The surface this nanobody covers on the sulfur reduction protein DsrE, from Acholeplasmataceae, is a largely hydrophobic helical face bordered by strands and polar loops. Structures and outcomes here are all computed, with each effect resting on how a predicted interface is rated and none on measurement.

The target, possibly one domain of the protein, is: MKVLFHIDEISKWSLLSANIKNILKENPSLSVSVVANAEAVDLFATQISLEKNVTYFVCNNALTSRKIDKTKLVSNIEITPSGVYKILLLQEEGYKYIKP

The starting nanobody, numbered sequentially and not by an antibody scheme, is: QVQLVESGGGLVQAGGSLRLSCAASGIDSDIKLLGWYRQAPGKERELVAGIDTDSGSTYYADSVKGRFTISRDNAKNTVYLQMNSLKPEDTAVYYCAALSLGSSFRIYWGQGTQVTVSS

Structure prediction before any mutation:
């Protein structure tokens, strides 16, 4: 089973992290991806901890419009041209959508 | 509630142009993409073009890049699809669509408008 979490608000980071930890505790074999867009892309230029074995996609359109220096982004993320379009593509791949 | 009303379809000769319009109402902050899908007979619906409601970024299927242009009148929530250099393979029912990314994933659909391109 494949799960996609969508985050677009900075204030949801702690809830997102807890949800990911809980769902992987219930089923460690889940494929989990995160898509961040809008203001939430700011998080990835800060000292955050990423969950292990989770793929993080960060919207480039949002990074550019918010003028975030990409050299300051945390490691182990994937920059995607558009977060919304990545969500559509992942849905076509059978990911279930969750927005904390 | 989201409502989408398409107009502008019709019969056109290959190489011609059409402009589709979609009047959208009931759009809230959960609607993240407005766009156009199409469905040819015997085929699944496919995304043709989309516009991100927050950033204004546009996206096109490879088969239409350089020929079709999506645009939006932000004040009116009206979405346009300018279709140039039309080919017989562009013949389909074109649907205006709105993607909701709220608590759940949902696509809202218009009723569709027929586009027929004769050779």
């Amino acid at each position: 089973m494949k799960v996609l979490f969508h985050i677009d608000e900075i204030s949801k980071w702690s809830l997102l992290s807890a949800n990911i930890k809980n769902i992987l505790k219930e089923n460690p074999s889940l494929s989990v991806s995160v898509v961040a867009n809008a203001e939430a892309v700011d998080l990835f230029a800060t000292q955050i901890s990423l969950e292990k074995n989770v793929t993080y996609f960060v919207c480039n359109n949002a990074l550019t419009s918010r003028k975030i220096d990409k050299t300051k982004l945390v490691s182990n993320i994937e920059i995607t041209p558009s977060g919304v379009y990545k969500i559509l593509l992942l849905q076509e791949e059978g990911y279930k959508y969750i927005k904390p | 509630q989201v409502q989408l009303v398409e107009s502008g379809g019709g019969l056109v000769q290959a190489g011609g142009s059409l402009r589709l319009s979609c009047a959208a109402s009931g759009i809230d902050s959960d609607i993240k993409l407005l766009g156009w899908y199409r469905q040819a007979p015997g085929k699944e619906r496919e995304l043709v073009a989309g516009i991100d409601t927050d950033s204004g970024s546009t996206y096109y299927a490879d088969s239409v890049k350089g020929r079709f242009t999506i645009s939006r009148d932000n004040a009116k929530n009206t979405v346009y699809l300018q279709m140039n250099s039309l080919k017989p393979e562009d013949t389909a029912v074109y649907y205006c669509a709105a993607l909701s990314l709220g608590s759940s994933f949902r696509i809202y659909w218009g009723q569709g408008t027929q586009v027929t391109v004769s050779s």

In the starting model, the binder's CDR1 rests on target V84 and forms a salt bridge with D8. CDR2 hydrogen bonds to target N61 and S82, framework L47 lies against target Y85, and CDR3 covers target H6, V84, I87, L88, Q91 and Y97. Each trial alters the working design, meaning the best so far.

If we make L33Y in CDR1, do we lose predicted affinity? Yes, it falls. Binder L33 sits against target V84, whereas the tyrosine variant cannot be placed on the target with confidence. A rigid ring with a polar tip may fit this spot poorly.

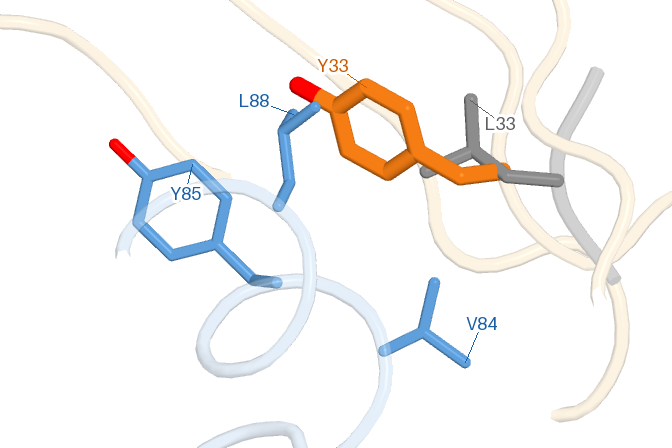
L33Y near target V84, Y85 and L88, with the old side chain gray, the new one orange and target residues blue. Only one of the repeated predictions is pictured each time, with dashes for its possible hydrogen bonds; the text goes by what most predictions agree on, which may be fewer bonds.

Is a variant with D28I and D30S in CDR1, S57G in CDR2 and S103E in CDR3 predicted to bind more tightly than the working design? No, less tightly, and its position is uncertain. Of these binder residues, only S57 has a steady contact, a hydrogen bond to target N61. Glycine has no side chain to offer there, though the other substitutions may share the blame.

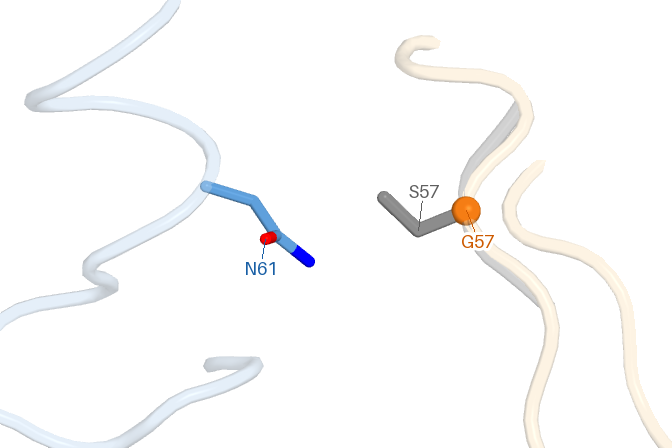
S57G beside target N61, overlaid on the earlier design's pose.

Do L99V and G102M in CDR3 raise, lower or preserve predicted binding? They lower it, leaving no reliable arrangement. Binder L99 leans on target L88, and G102 only grazes target Y97 and K99. Valine may be too short, or methionine may restrict a loop that needs glycine's flexibility.

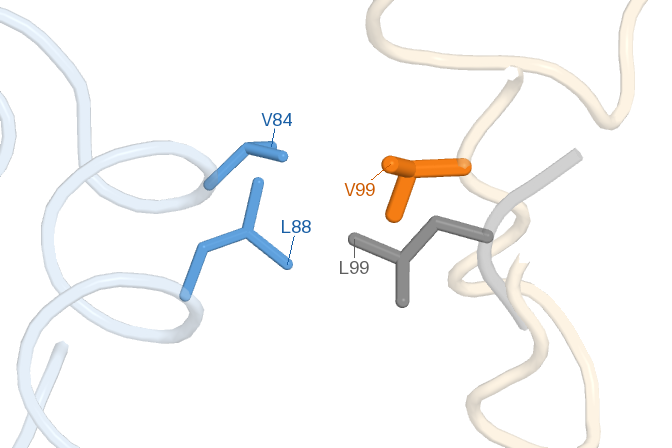
L99V with target V84 and L88.

Would skipping the pair L33Y and S57D mean missing a better predicted binder? No, modelled binding declines. Neither binder L33's contact with target V84 nor binder S57's bond to target N61 can be followed into the uncertain new model. L33Y already does harm alone, so we learn only that aspartate fails to rescue it.

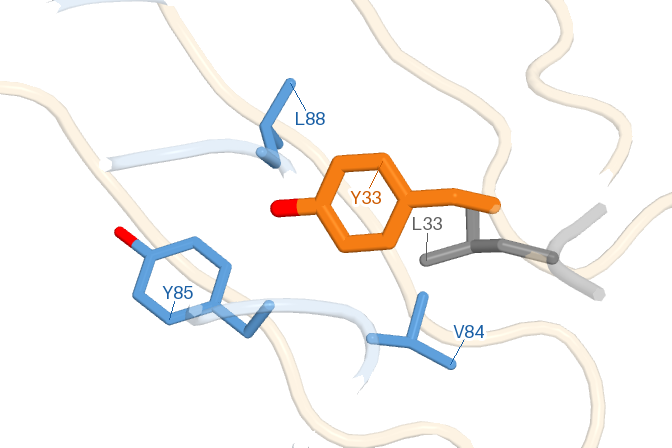
L33Y with target V84, Y85 and L88.

If we make S55T in CDR2, does predicted affinity suffer? No, it stays about the same. Serine and threonine both just brush target N61, so the extra methyl group seems to add little. Binder L101 loses its contact with target H6, and the working design is unchanged.

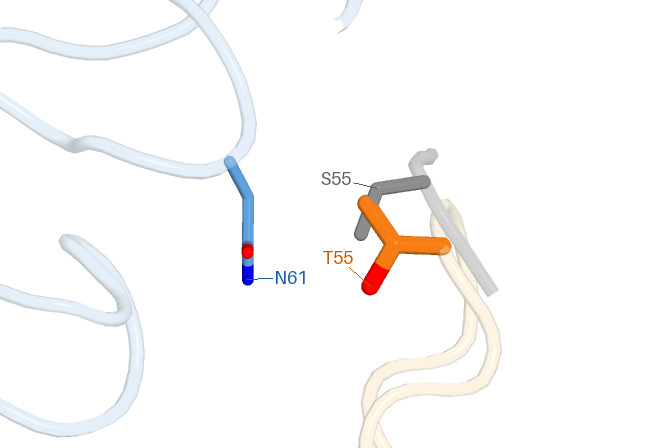
S55T beside target N61.

Does the D52E variant, changed in CDR2, bind more tightly in the prediction? Yes, more tightly. Aspartate hardly reaches target S82 and V84, while glutamate hydrogen bonds to S82 and rests against V84. One extra methylene apparently brings the same charge within reach of the hydroxyl and adds nonpolar contact. D52E enters the working design.

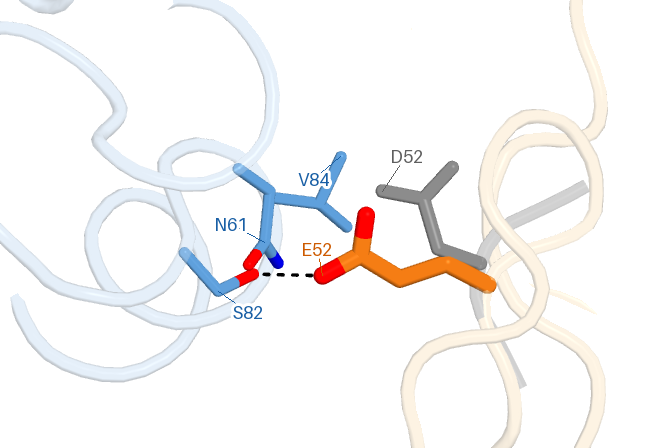
D52E with target N61, S82 and V84.

Does K32L in CDR1 raise, lower or preserve predicted binding? It lowers it sharply, and the complex becomes uncertain. In the working design, binder K32 lies against target V84, which leucine might seem to suit. But lysine also paired with target D8 in the starting model, suggesting that its length or positive charge matters.

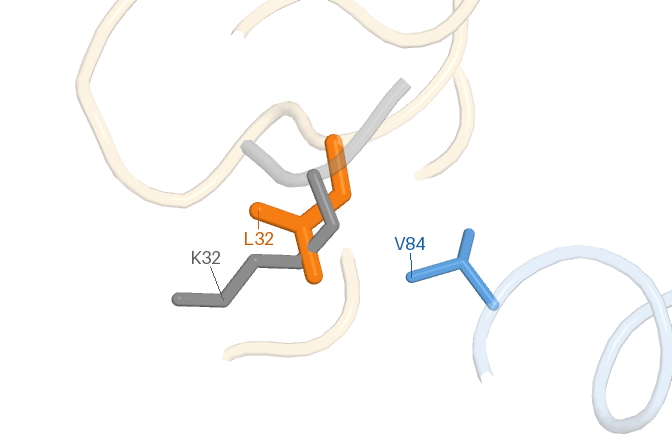
K32L beside target V84.

Would passing over L99V, S103T, S104R and F105Y, all in CDR3, cost us a better predicted binder? No, modelled binding drops steeply, with no dependable placement. The first three positions touch the target only lightly, but binder F105 nestles among target I87, L88, Q91 and Y97. An added hydroxyl may be hard to bury there, though this trial cannot isolate it.

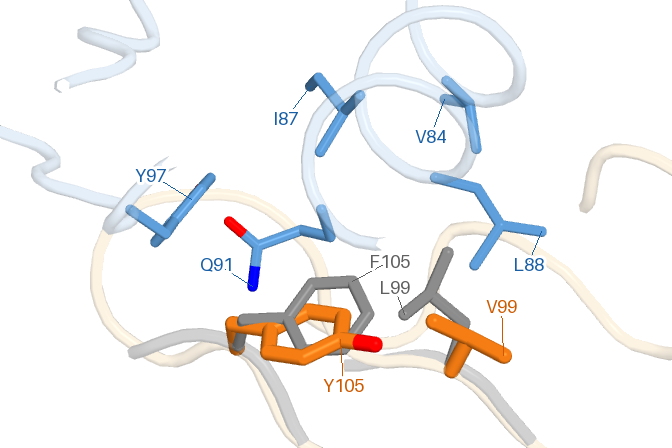
F105Y and L99V with target V84, I87, L88, Q91 and Y97, overlaid on the earlier design's pose.

If we combine L33Y with L101F, S104I and F105R in CDR3, do we lose predicted affinity? Yes, a great deal, and no convincing complex emerges. Binder L101 fits among target H6, V84, I87 and Y97, where phenylalanine may be too bulky. Arginine brings charge to F105's mostly nonpolar site, and L33Y is already a liability.

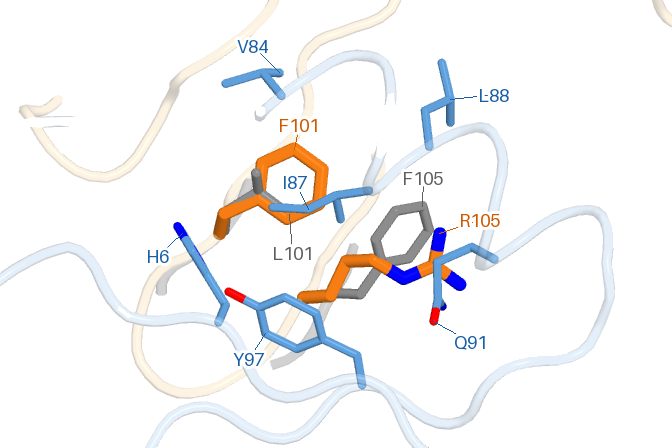
F105R and L101F with target H6, V84, I87, L88, Q91 and Y97, overlaid on the earlier design's pose.

Is the S57R variant expected to bind more tightly than the working design? No, less tightly. Arginine keeps serine's hydrogen bond to target N61 and also presses against that residue, but binder E52 loses its contact with target V84. The larger side chain may disturb its CDR2 neighbor, so a local gain need not help the whole interface.

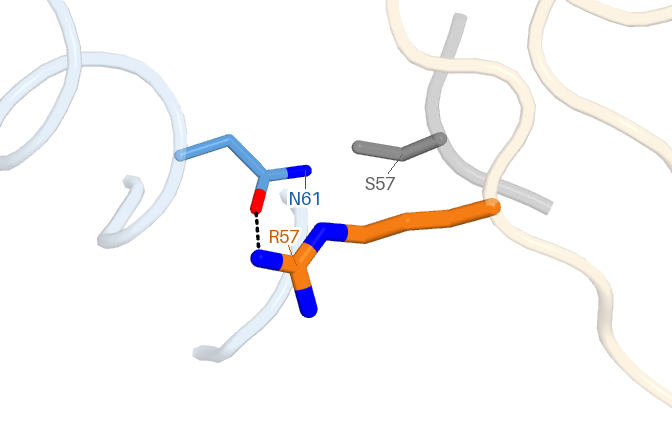
S57R beside target N61.

Do L101N, G102S, S103A and F105L in CDR3 raise, lower or preserve predicted binding? They lower it greatly, and the binder's position becomes doubtful. Both of the loop's main contacts, around target I87 and Y97, change together. Asparagine is polar where leucine was oily, and leucine is smaller than the ring it replaces, so either could weaken the packing.

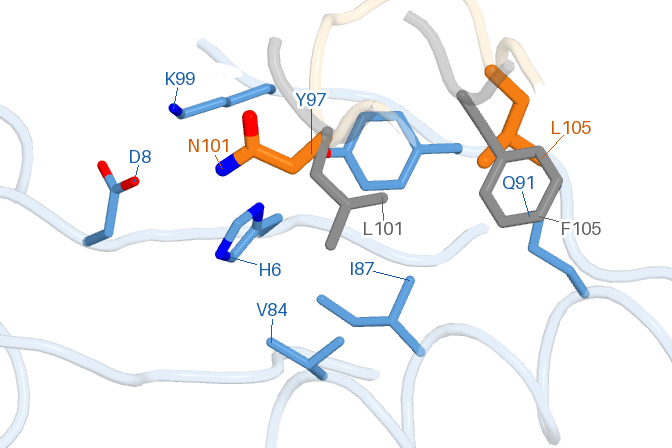
L101N and F105L with target H6, D8, V84, I87, Q91, Y97 and K99, overlaid on the earlier design's pose.

Would leaving out S55V and Y59L in CDR2, together with S103E and F105N, mean missing a better predicted binder? No, modelled binding is far weaker and the arrangement unreliable. In the working design, binder Y59 lies against target Y85 and hydrogen bonds to it, while F105 covers target I87 and L88. Losing both aromatic rings is a plausible, untested cause.

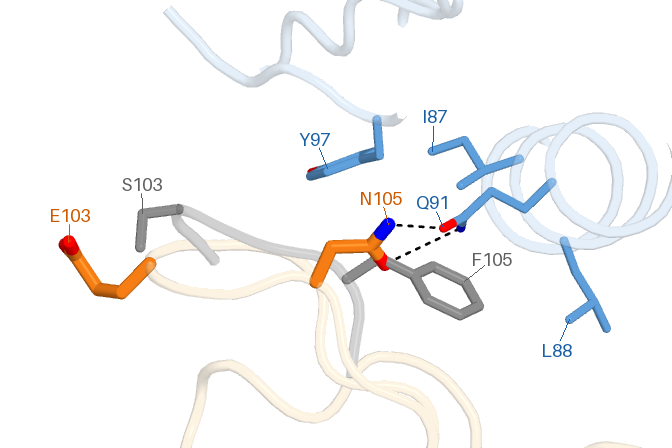
F105N and S103E with target I87, L88, Q91 and Y97.

If we make S57F, L101P, G102N and S104K, does predicted affinity fall? Yes, by a wide margin, with no settled placement. Phenylalanine cannot make serine's side-chain bond to target N61. Proline and the loss of glycine may also reshape the loop that holds binder L101 against target H6, V84, I87 and Y97.

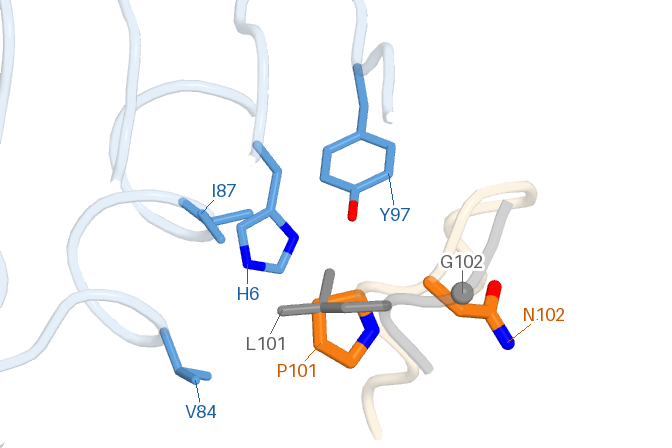
L101P and G102N with target H6, V84, I87 and Y97.

Does a variant with L33M, S55T, Y59F and S103G bind more tightly in the prediction? Yes, far more tightly. Binder M33 keeps the contact with target V84 and extends to L88, perhaps because a flexible chain fits where tyrosine's ring does not. Binder F59 gives up the hydrogen bond to target Y85 but spreads across V84, Y85 and L88, a nonpolar surface that suits a plain ring. T55 now rests on target N61, while G103 remains peripheral.

Elsewhere, binder E52 gains contact with target N61, and binder L101 gains a backbone hydrogen bond to target K99, although L101 and K32 both ease away from V84. S55T was neutral alone in an earlier design, and no single substitution can claim the gain. All four join the working design.

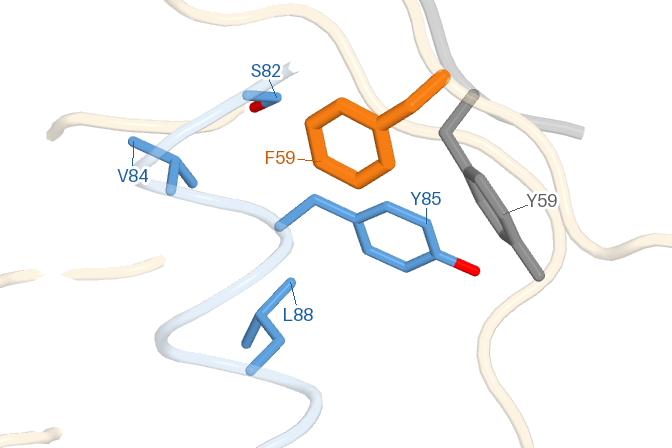
Y59F with target S82, V84, Y85 and L88.

Do E52Y, S57T, G103D and S104V raise, lower or preserve predicted binding? They lower it heavily, leaving the complex in doubt. Binder E52 now hydrogen bonds to both target N61 and S82, and binder S57 also bonds to N61. Tyrosine's bulk and threonine's branch could upset this polar cluster, though the CDR3 substitutions may contribute.

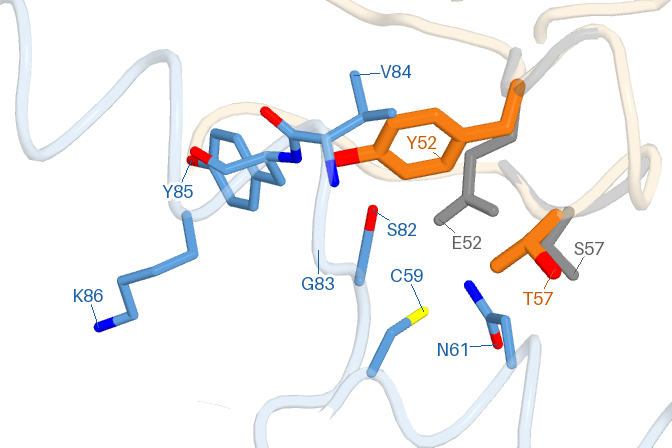
E52Y and S57T with target C59, N61, S82, G83, V84, Y85 and K86, overlaid on the earlier design's pose.

Would setting aside E52Y, T55Y, L101I and G102Y lose us a better predicted binder? No, modelled binding declines severely and no placement is trustworthy. Two large rings replace binder residues that rest on target N61, and a third replaces the CDR3 glycine. Isoleucine also changes the shape presented to target H6, I87 and Y97. Crowding is plausible, but its source is unresolved.

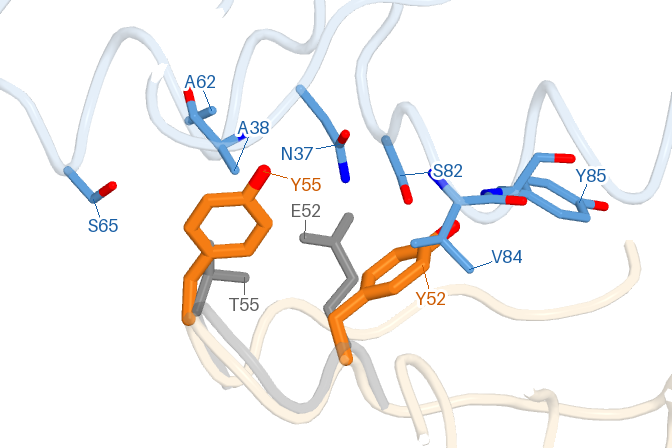
E52Y and T55Y with target N37, A38, A62, S65, S82, V84 and Y85, overlaid on the earlier design's pose.

If we make K32R in CDR1 and D54M in CDR2, do we lose predicted affinity? No, we gain it. Binder K32 only skims target D8 and V84, whereas arginine forms a salt bridge with D8, despite approaching the like charge of target K99. Binder D54 scarcely meets target A38, while methionine settles against its methyl group. Either may explain the gain, and both enter the working design.

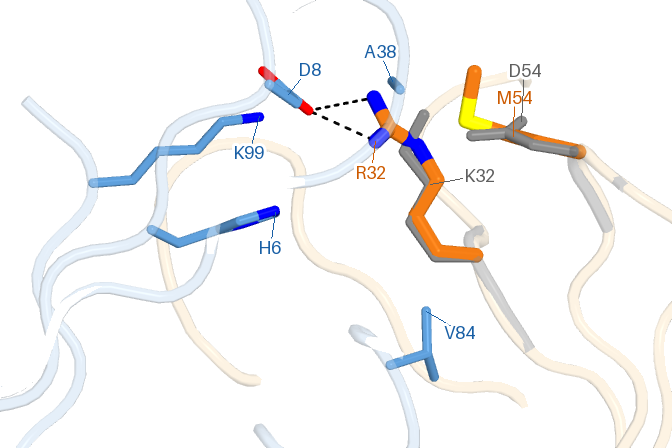
K32R and D54M with target H6, D8, A38, V84 and K99.

The best design overall carries K32R, L33M, D52E, D54M, S55T, Y59F and S103G. It has a confidently modelled interface and is predicted to bind far better than the start.

Its sequence is: QVQLVESGGGLVQAGGSLRLSCAASGIDSDIRMLGWYRQAPGKERELVAGIETMTGSTFYADSVKGRFTISRDNAKNTVYLQMNSLKPEDTAVYYCAALSLGGSFRIYWGQGTQVTVSS

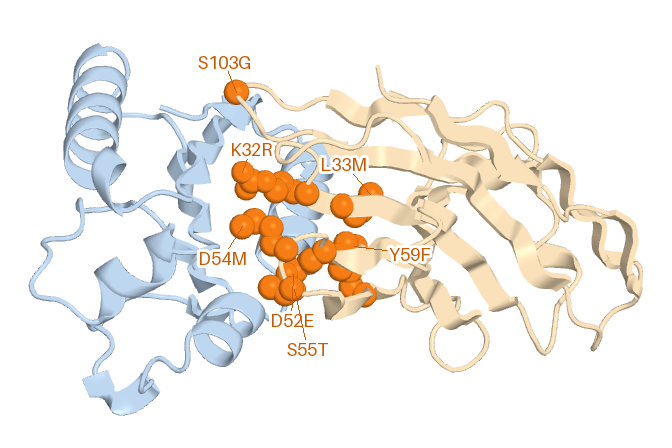
The whole final complex, with the target pale blue, the binder pale orange and side chains that differ from the start as orange spheres.

The predictions favor a binder that covers target V84, Y85 and L88 with nonpolar side chains, here M33, L47, F59 and L99. They also favor keeping binder L101 and F105 around target I87 and Y97. Every variant altering either fares far worse, although each carries other substitutions too.

At the edges, the favored residues are glutamate at binder position 52 to reach target S82 and N61, small polar side chains at 55 and 57 beside N61, a long positive side chain at 32 for target D8, and possibly methionine at 54 for target A38. The clearest things to avoid are leucine at 32, tyrosine at 33 and arginine at 57, each of which weakens predicted binding on its own.